# Nanobody design against a Micrococcaceae nucleotidyltransferase domain-containing protein

Target sequence: MGSPKWREQPIQVTLFGSAARREMRHDSDIDLLFIVADGVGDQLYEAISDLAIDAYRLTGNDVRPMVYEVAEVHPAPIFDSIGREGVHIFGDSHWLSRQLNALTTPSLMPT

Starting nanobody (both chains numbered sequentially): EVQLVESGGGLVQAGGSLRLSCVASGITFRSLYMAWYRQPPGNERDWVATIIFRSTRYADSVKGRFTVSRDNAKNTLYLQMNSLEPEDTATYYCWDNNYDIWGQGTLVTVSS

Predicted starting complex, target first:
């Protein structure tokens, strides 16, 4: 992710799902969450696609990037699961938890 | 709410072609990872093709005959199916990884 072809970088990358829980089967998917800045260019999306292809080649398992821009992040059950069981891969390991706390804390919302 | 709606299915003779569409609604079409699956009558749902941004992968049974593509301006995923065989008869579904949602499906029937 820090290679020269990553001109724009994800804010946070987190492994989740069965791989993060160490419950993989022979045909299990590898699920990766990518948090990216709003309005990132095609180069970042291409880099994420290349990573998924390269990881599939190395592991033999399908790799499924889930990409969210900052503005798209909302409280959802999947993010609770990621917070409990996710494995940090790259970037700000606390961004998701801070964002979700800011969105769900009553003192930060209009009354 | 995000919804996927497939269309373009129908009856076609073997050797024919169809193009399926999957229109995303309720959001701007931004998902990186999408796929086509099919369910033959009385059988389980099988993977057909995947697109990750601009990269594509295909099941061995459809390689060289099917092409997946996307048009983000129209919020649409396509499956071009050529040289259709009776074994391609199935209900075809699109799937979105970000939202883990399926369309309702479109039926393709290939007659000999």
């Amino acid at each position: 992710m820090g290679s020269p072809k990553w001109r724009e970088q994800p804010i946070q990358v987190t492994l989740f799902g069965s791989a993060a829980r160490r419950e993989m089967r022979h045909d299990s998917d590898i699920d990766l969450l990518f948090i990216v800045a709003d309005g990132v260019g095609d180069q970042l999306y291409e880099a994420i696609s290349d990573l998924a292809i390269d990881a599939y080649r190395l592991t033999g398992n399908d790799v499924r990037p889930m990409v969210y821009e900052v503005a798209e992040v909302h409280p959802a059950p999947i993010f609770d699961s990621i917070g409990r069981e996710g494995v940090h891969i790259f970037g700000d390991s606390h961004w998701l938890s801070r964002q979700l706390n800011a969105l769900t804390t009553p003192s930060l919302m209009p009354t | 709410e995000v919804q996927l709606v497939e269309s373009g299915g129908g009856l076609v003779q073997a050797g024919g072609s169809l193009r399926l569409s999957c229109v995303a609604s309720g959001i701007t079409f931004r998902s990186l990872y999408m796929a086509w699956y099919r369910q033959p009558p009385g059988n389980e749902r099988d993977w057909v093709a995947t697109i990750i941004f601009r990269s594509t992968r295909y099941a061995d049974s459809v390689k060289g005959r099917f092409t997946v593509s996307r048009d983000n301006a129209k919020n649409t995923l396509y499956l071009q199916m050529n040289s259709l065989e009776p074994e391609d008869t199935a209900t075809y579904y699109c799937w979105d990884n970000n939202y883990d949602i399926w369309g309702q499906g479109t039926l393709v029937t290939v007659s000999s």

All structures and effects described here were computed, with designs judged at their predicted interface, and none was measured.

## The target helix and the adjoining hydrophobic patch

Modeling suggested that, upon F53W in CDR2, the binder retained about the same affinity for the target. F53 lay against D42, Y45 and E46 on a target helix. Tryptophan kept those contacts and added a hydrogen bond to E46, which brought no clear benefit. The starting design remained the reference, the best so far.

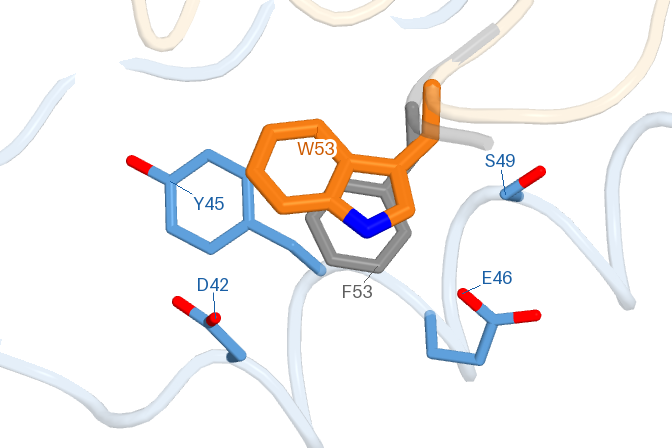
F53W beside target D42, Y45, E46 and S49, with the old side chain gray, the new one orange and target residues blue. Only one of the repeated predictions is pictured each time, with dashes for its possible hydrogen bonds; some don't hold up in repeat predictions, and the text doesn't count them.

Carrying L32E in CDR1, the binder was predicted to attach much less firmly. L32 had rested on a hydrophobic patch formed by Y45 and I48 of the target helix and P65 and V67 of a target strand. The mutant could not be placed reliably, probably because burying a carboxylate against nonpolar groups is costly.

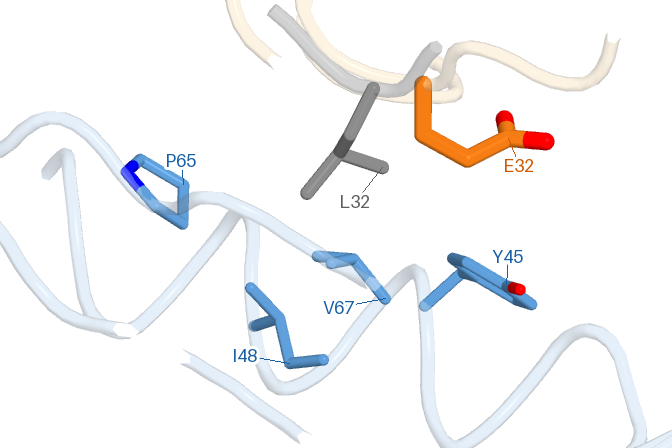
L32E with target Y45, I48, P65 and V67.

Honestly, the L32F/N98I mutant looked like a large step backward in the models, which found no trustworthy binding position. N98 in CDR3 had touched target M66 and Y68 and hydrogen-bonded to the backbone of V67, a bond that isoleucine's side chain cannot make. Phenylalanine may also have been too bulky for the leucine's patch. Either change could have been responsible.

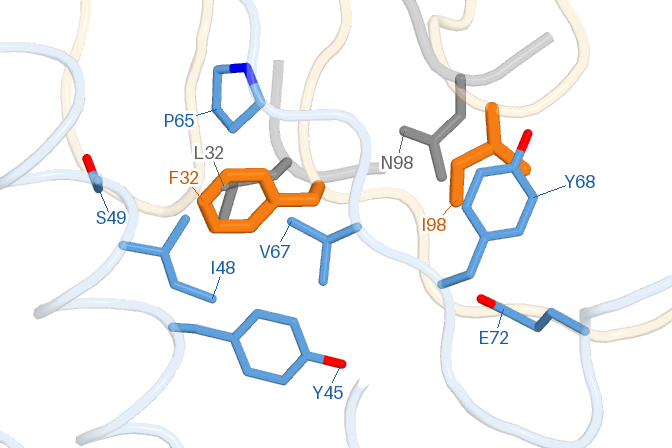
L32F and N98I with target Y45, I48, P65, V67 and Y68.

## CDR2 along the helix

Modeling suggested that, upon I52Y and R54Y in CDR2, the binder lost affinity. Binder I52 had touched target S49 and formed a backbone hydrogen bond with it. Tyrosine instead lay on target A52 and I53, bonding to D62 and the V63 backbone. Y54 gave up the arginine's salt bridge to target D42 and found no lasting partner. Binder F53 also left target D42 and Y45, although binder Y99 gained a hydrogen bond to target E72. The new bonds apparently did not make up for the disturbed helix contacts.

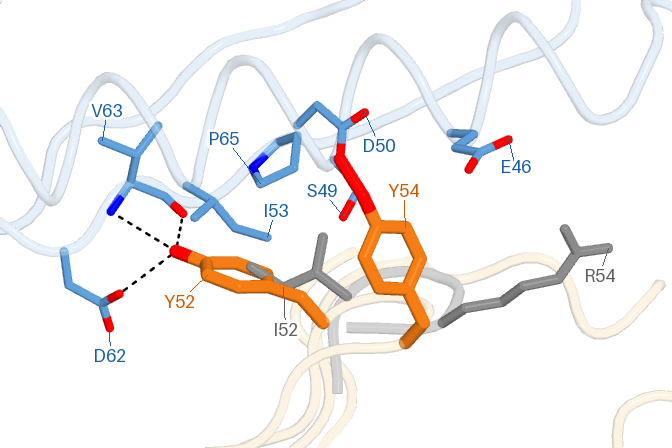
I52Y and R54Y with target S49, I53, D62 and V63.

Carrying F53W and S55N in CDR2, the binder was expected to attach more firmly, and this mutant became the reference. Like the serine, N55 hydrogen-bonded to target S49 and touched target I53, but its longer amide also reached D50. W53 kept the phenylalanine's contacts, binder I52 gained target A52, and binder R54 lost its bridge to target D42. Since F53W alone had been neutral, S55N was the likelier source of the gain.

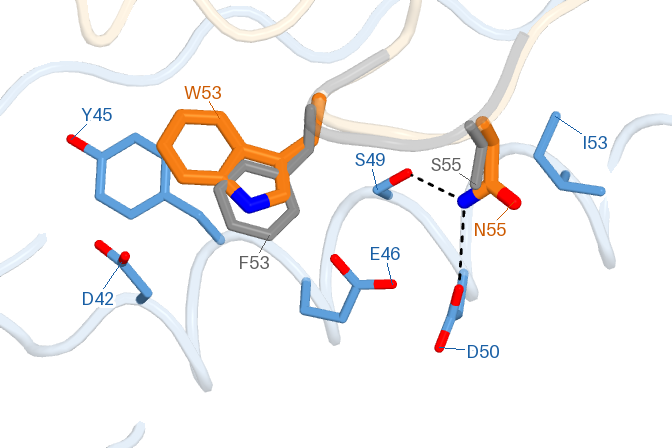
F53W and S55N with target D42, Y45, E46, S49, D50 and I53.

## The target strand and its surroundings

Honestly, the W95E mutant looked like a step backward in predicted binding. W95 in CDR3 had lain against target R64. Despite its opposite charge, glutamate only grazed that arginine, and binder N97 lost its hydrogen bond to the target P65 backbone. The broad ring probably offered cover, and support for the loop, that a small acid could not.

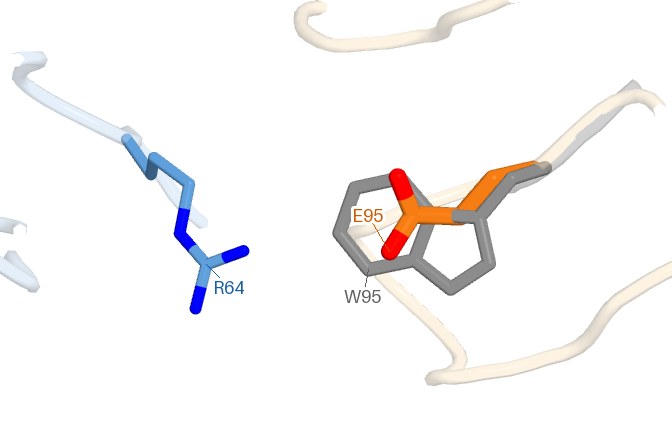
W95E with target R64.

Modeling suggested that, upon R54N in CDR2 and N97F in CDR3, the binder gained affinity, making this the new reference. F97 traded a hydrogen bond to the target P65 backbone for wide contact with target F16, D31, R64, P65 and M66. N54 replaced the arginine's salt bridge, by then with target E46, with a hydrogen bond to S49. Binder W53 lost touch with target D42. The surface buried by F97 is an appealing explanation, but neither change was tested alone.

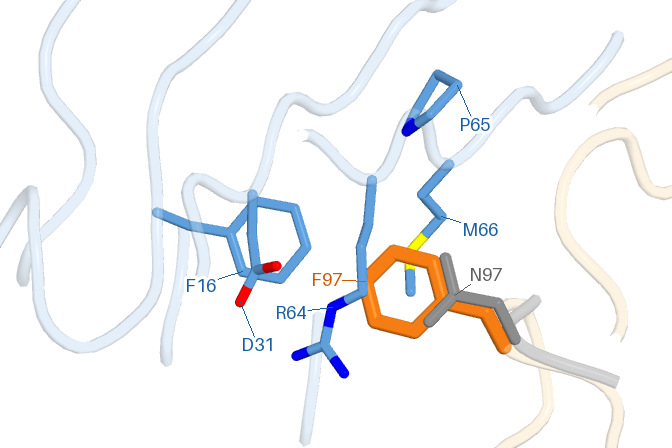
N97F with target F16, D31, R64, P65 and M66.

Carrying R57Y in CDR2 and N98T in CDR3, the binder was predicted to attach far less firmly, and its position on the target became uncertain. R57 had formed a salt bridge with target D62 while lying along target I53 and Y56, and tyrosine lacks the charge for that pairing. The shorter threonine may also have missed the bond that N98 made to the target V67 backbone. Their shares of the loss could not be separated.

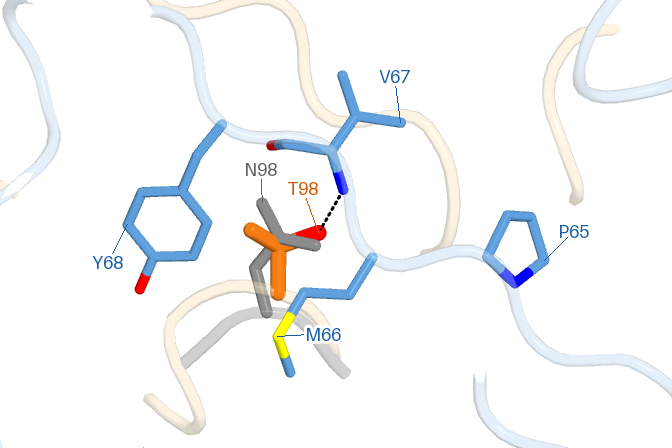
N98T with target P65, M66, V67 and Y68.

## CDR1 and its neighbors between helix and strand

Honestly, the L32I mutant looked like an improvement in the models, and it became the reference. Isoleucine touched target Y45, I48, P65 and V67 just as leucine had, so the contacts did not explain the gain. Its branch nearer the backbone may have fitted the patch more snugly or steadied CDR1.

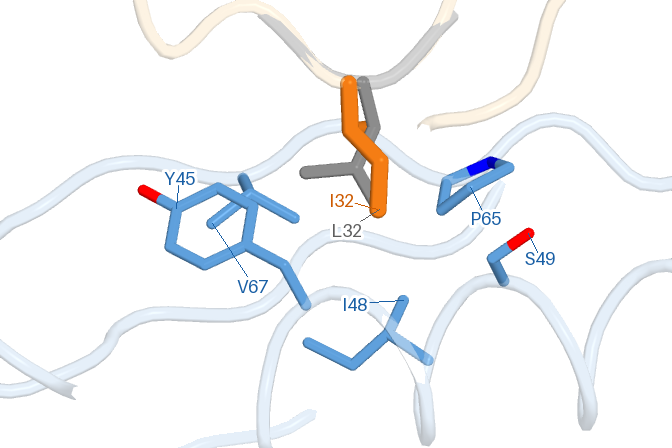
L32I with target Y45, I48, S49, P65 and V67.

Modeling suggested that, upon I32N and F97N, the binder lost much of its affinity. N32 made no persistent contact with the hydrophobic patch, and N97 only brushed target R64, P65 and M66. Binder N54 also lost target E46 and S49. Binder S31, W53 and W95 picked up target Y45, D42 and R64, respectively, but that was apparently poor compensation for replacing two nonpolar anchors with amides.

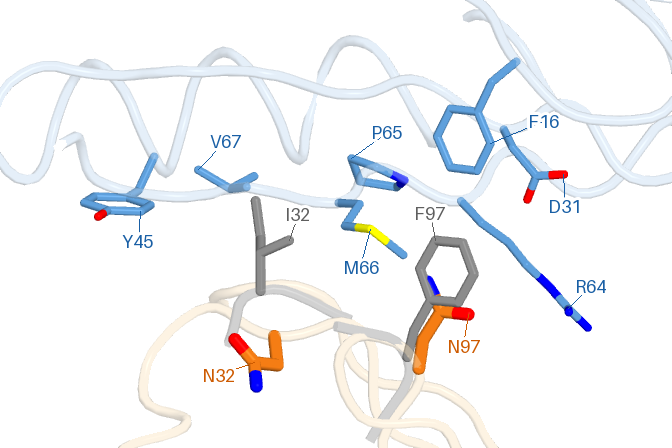
F97N and I32N with target F16, D31, Y45, R64, P65, M66 and V67.

Carrying Y33N in CDR1 and F97G in CDR3, the binder was expected to attach less firmly. Y33 had hydrogen-bonded to target D62 and covered R64 and P65. Asparagine lost the bond and scarcely reached the other two, while G97 kept only a faint touch on target M66. Binder N98 shifted from target Y68 to M66, binder Y99 settled on Y68, and the helix contacts changed a little. Removing both rings probably left the strand poorly covered.

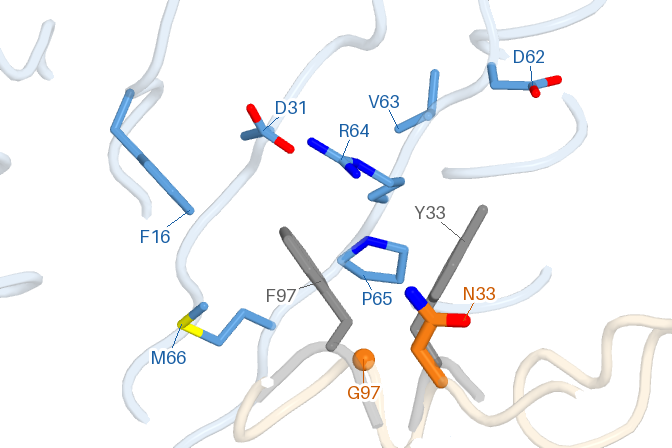
F97G and Y33N with target F16, D31, D62, R64, P65 and M66.

Honestly, the Y33E/Y99F mutant looked like a major step backward in predicted affinity. E33 formed a salt bridge with target R64, and F99 in CDR3 rested on target Y68 and E72, which the tyrosine had only skimmed. Binder N98 also gained target M66. However, Y33's bond to target D62 and its ring contacts were gone, and binder I52 lost target S49 and P65. An acid near D62 may have been unfavorable, though Y99F could also have contributed.

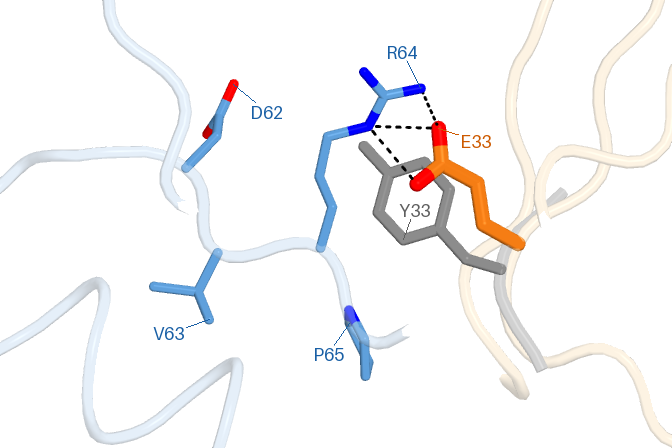
Y33E with target D62, V63, R64 and P65.

## The acidic rim and the hydrophobic patch

Modeling suggested that, upon R30S in CDR1 and N54G in CDR2, the binder lost a great deal of affinity, and no dependable complex emerged. R30 had bridged target D42 and E69 while lying against Y45 and hydrogen-bonding to it. Serine has neither the reach nor the charge for that role. Glycine also removed the side chain with which N54 met target E46 and S49, so the loss could not be assigned to R30S alone.

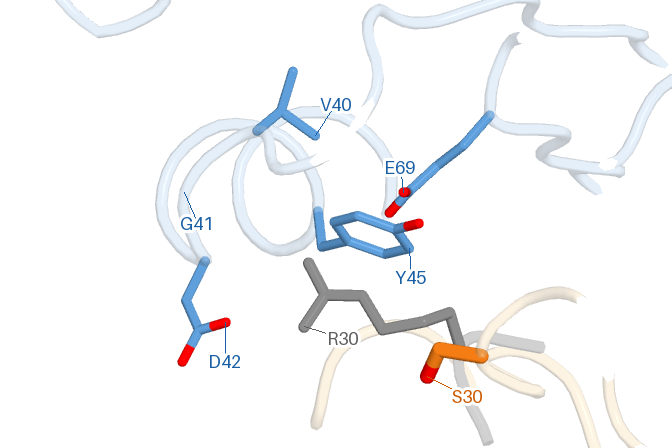
R30S overlaid on the reference pose, with target V40, D42, Y45 and E69.

Carrying I32M and Y33F in CDR1, the binder was predicted to attach much less firmly, with no convincing placement on the target. Both changes looked conservative. Phenylalanine, however, lacks the hydroxyl that bonded to target D62, and the longer, more flexible methionine may have fitted the hydrophobic patch poorly. Either or both could have mattered.

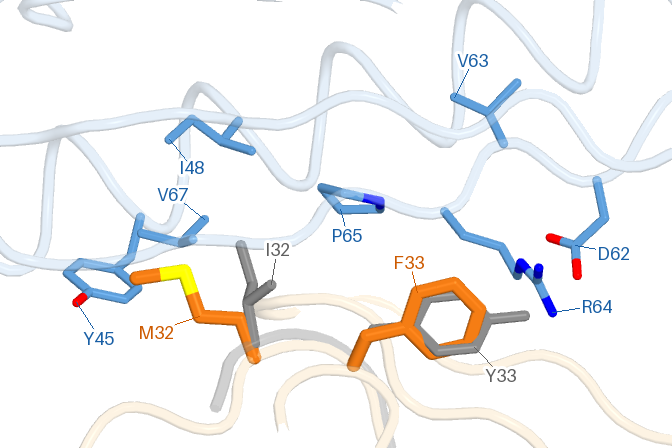
Y33F and I32M overlaid on the reference pose, with target Y45, I48, D62, R64, P65 and V67.

Honestly, the I27R/I32R mutant looked like a step backward in the models. I27 in CDR1 had made no regular target contact, and R27 only grazed target E72. R32 left the hydrophobic patch for a salt bridge with E72, while binder S31 and W53 gained target Y45 and D42. The arginine's reach may have given its charge somewhere to go, but the bridge seemed a poor substitute for filling the patch.

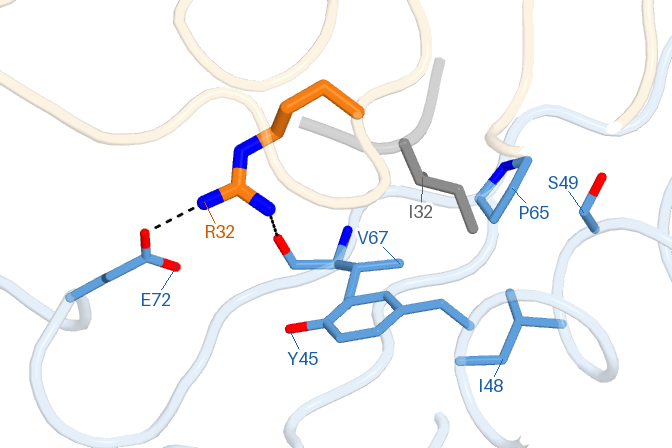
I32R with target Y45, I48, P65, V67 and E72.

Modeling suggested that, upon R30Y and W53M, the binder lost affinity heavily, leaving its binding position unresolved. Tyrosine could not reproduce R30's salt bridges to target D42 and E69, and methionine removed the ring that had lain on target Y45 and E46. Both mutants lacking R30 fared very poorly, which suggested that its charge mattered, although each carried a second change.

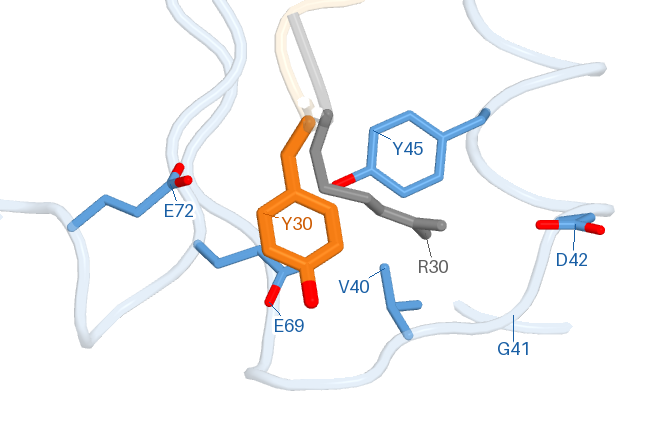
R30Y with target V40, D42, Y45, E69 and E72.

## CDR2 from the helix to target D62

Carrying W53F and R57E, the binder was expected to attach less firmly. F53 kept target Y45 and E46 and regained D42. E57 lost the arginine's bridge to target D62 and its contact with Y56, retaining only a light touch on target I53. Binder Y33 also lay less closely on D62, and binder F97 lost target F16. Since the two rings at position 53 had earlier performed alike, the charge reversal near D62 was the more probable cause.

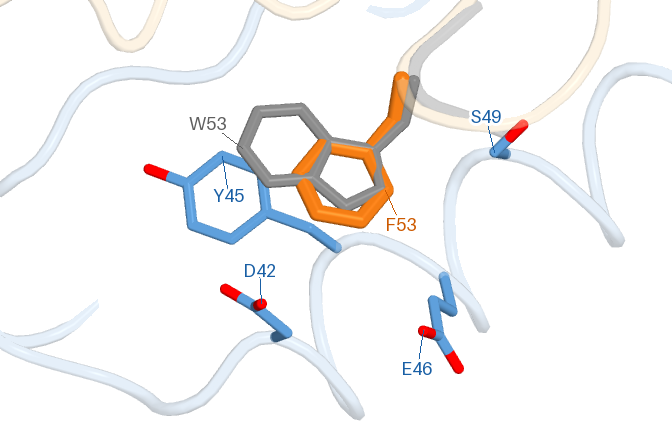
W53F with target D42, Y45, E46 and S49.

Honestly, the I52V/N55G mutant looked like a step backward in computed binding. V52 preserved the backbone bond to target S49 and the contacts with S49 and P65, but no longer reached A52. G55 lost the hydrogen bonds to target S49 and D50 and hardly touched the helix. Binder N54 and R57 also lost target E46 and I53, respectively. Trimming both side chains probably loosened the loop's fit.

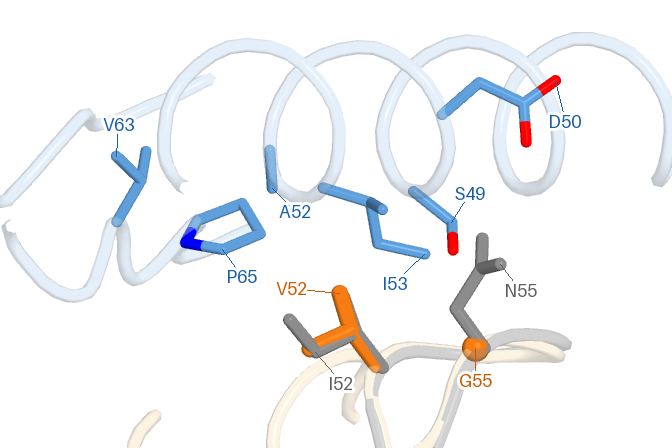
I52V and N55G with target S49, D50, A52, I53 and P65.

## The complex as a whole

The best design was the reference carrying L32I, F53W, R54N, S55N and N97F. It was predicted to bind far better than the starting nanobody, with a confidently modeled interface.

Final sequence: EVQLVESGGGLVQAGGSLRLSCVASGITFRSIYMAWYRQPPGNERDWVATIIWNNTRYADSVKGRFTVSRDNAKNTLYLQMNSLEPEDTATYYCWDFNYDIWGQGTLVTVSS

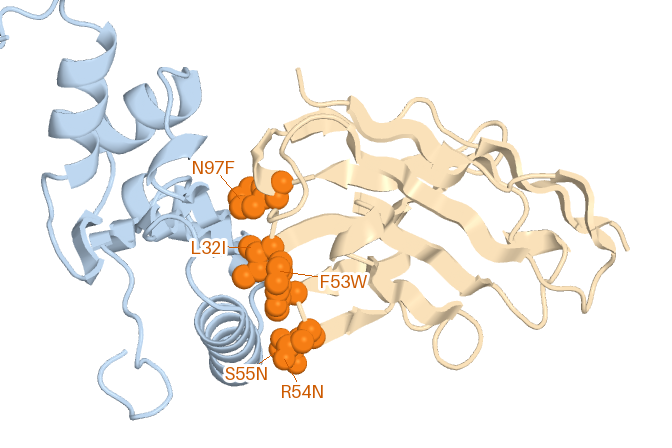
The final complex, with the target pale blue, the binder pale orange and side chains that differ from the start as orange spheres.

## What this target wants from a binder

The predictions favored a compact, branched hydrophobic residue at binder position 32, preferably isoleucine, on the patch of target Y45, I48, P65 and V67. Along the target strand, they favored rings: tyrosine at binder position 33 with its hydroxyl on target D62, tryptophan at 95 near target R64, and phenylalanine at 97 reaching target F16 and M66. Asparagine at binder position 98 supplied hydrogen bonding to the strand's backbone.

On the target helix, the favored binder residues were isoleucine at 52, tryptophan or phenylalanine at 53, and asparagines at 54 and 55, bonding to target S49 and, from 55, D50. Arginines at binder positions 30 and 57 answered the target's acids, D42 and E69 for the former and D62 for the latter. Many of these preferences came from paired changes and are less certain individually.

The models argued against charged or polar residues at binder position 32, and bulkier or more flexible ones appeared only in poor mutants. They also disfavored acids at 33, 57 and 95, and shrinking the side chains that covered the helix and strand. New salt bridges did not rescue mutants that had given up close nonpolar or aromatic contact.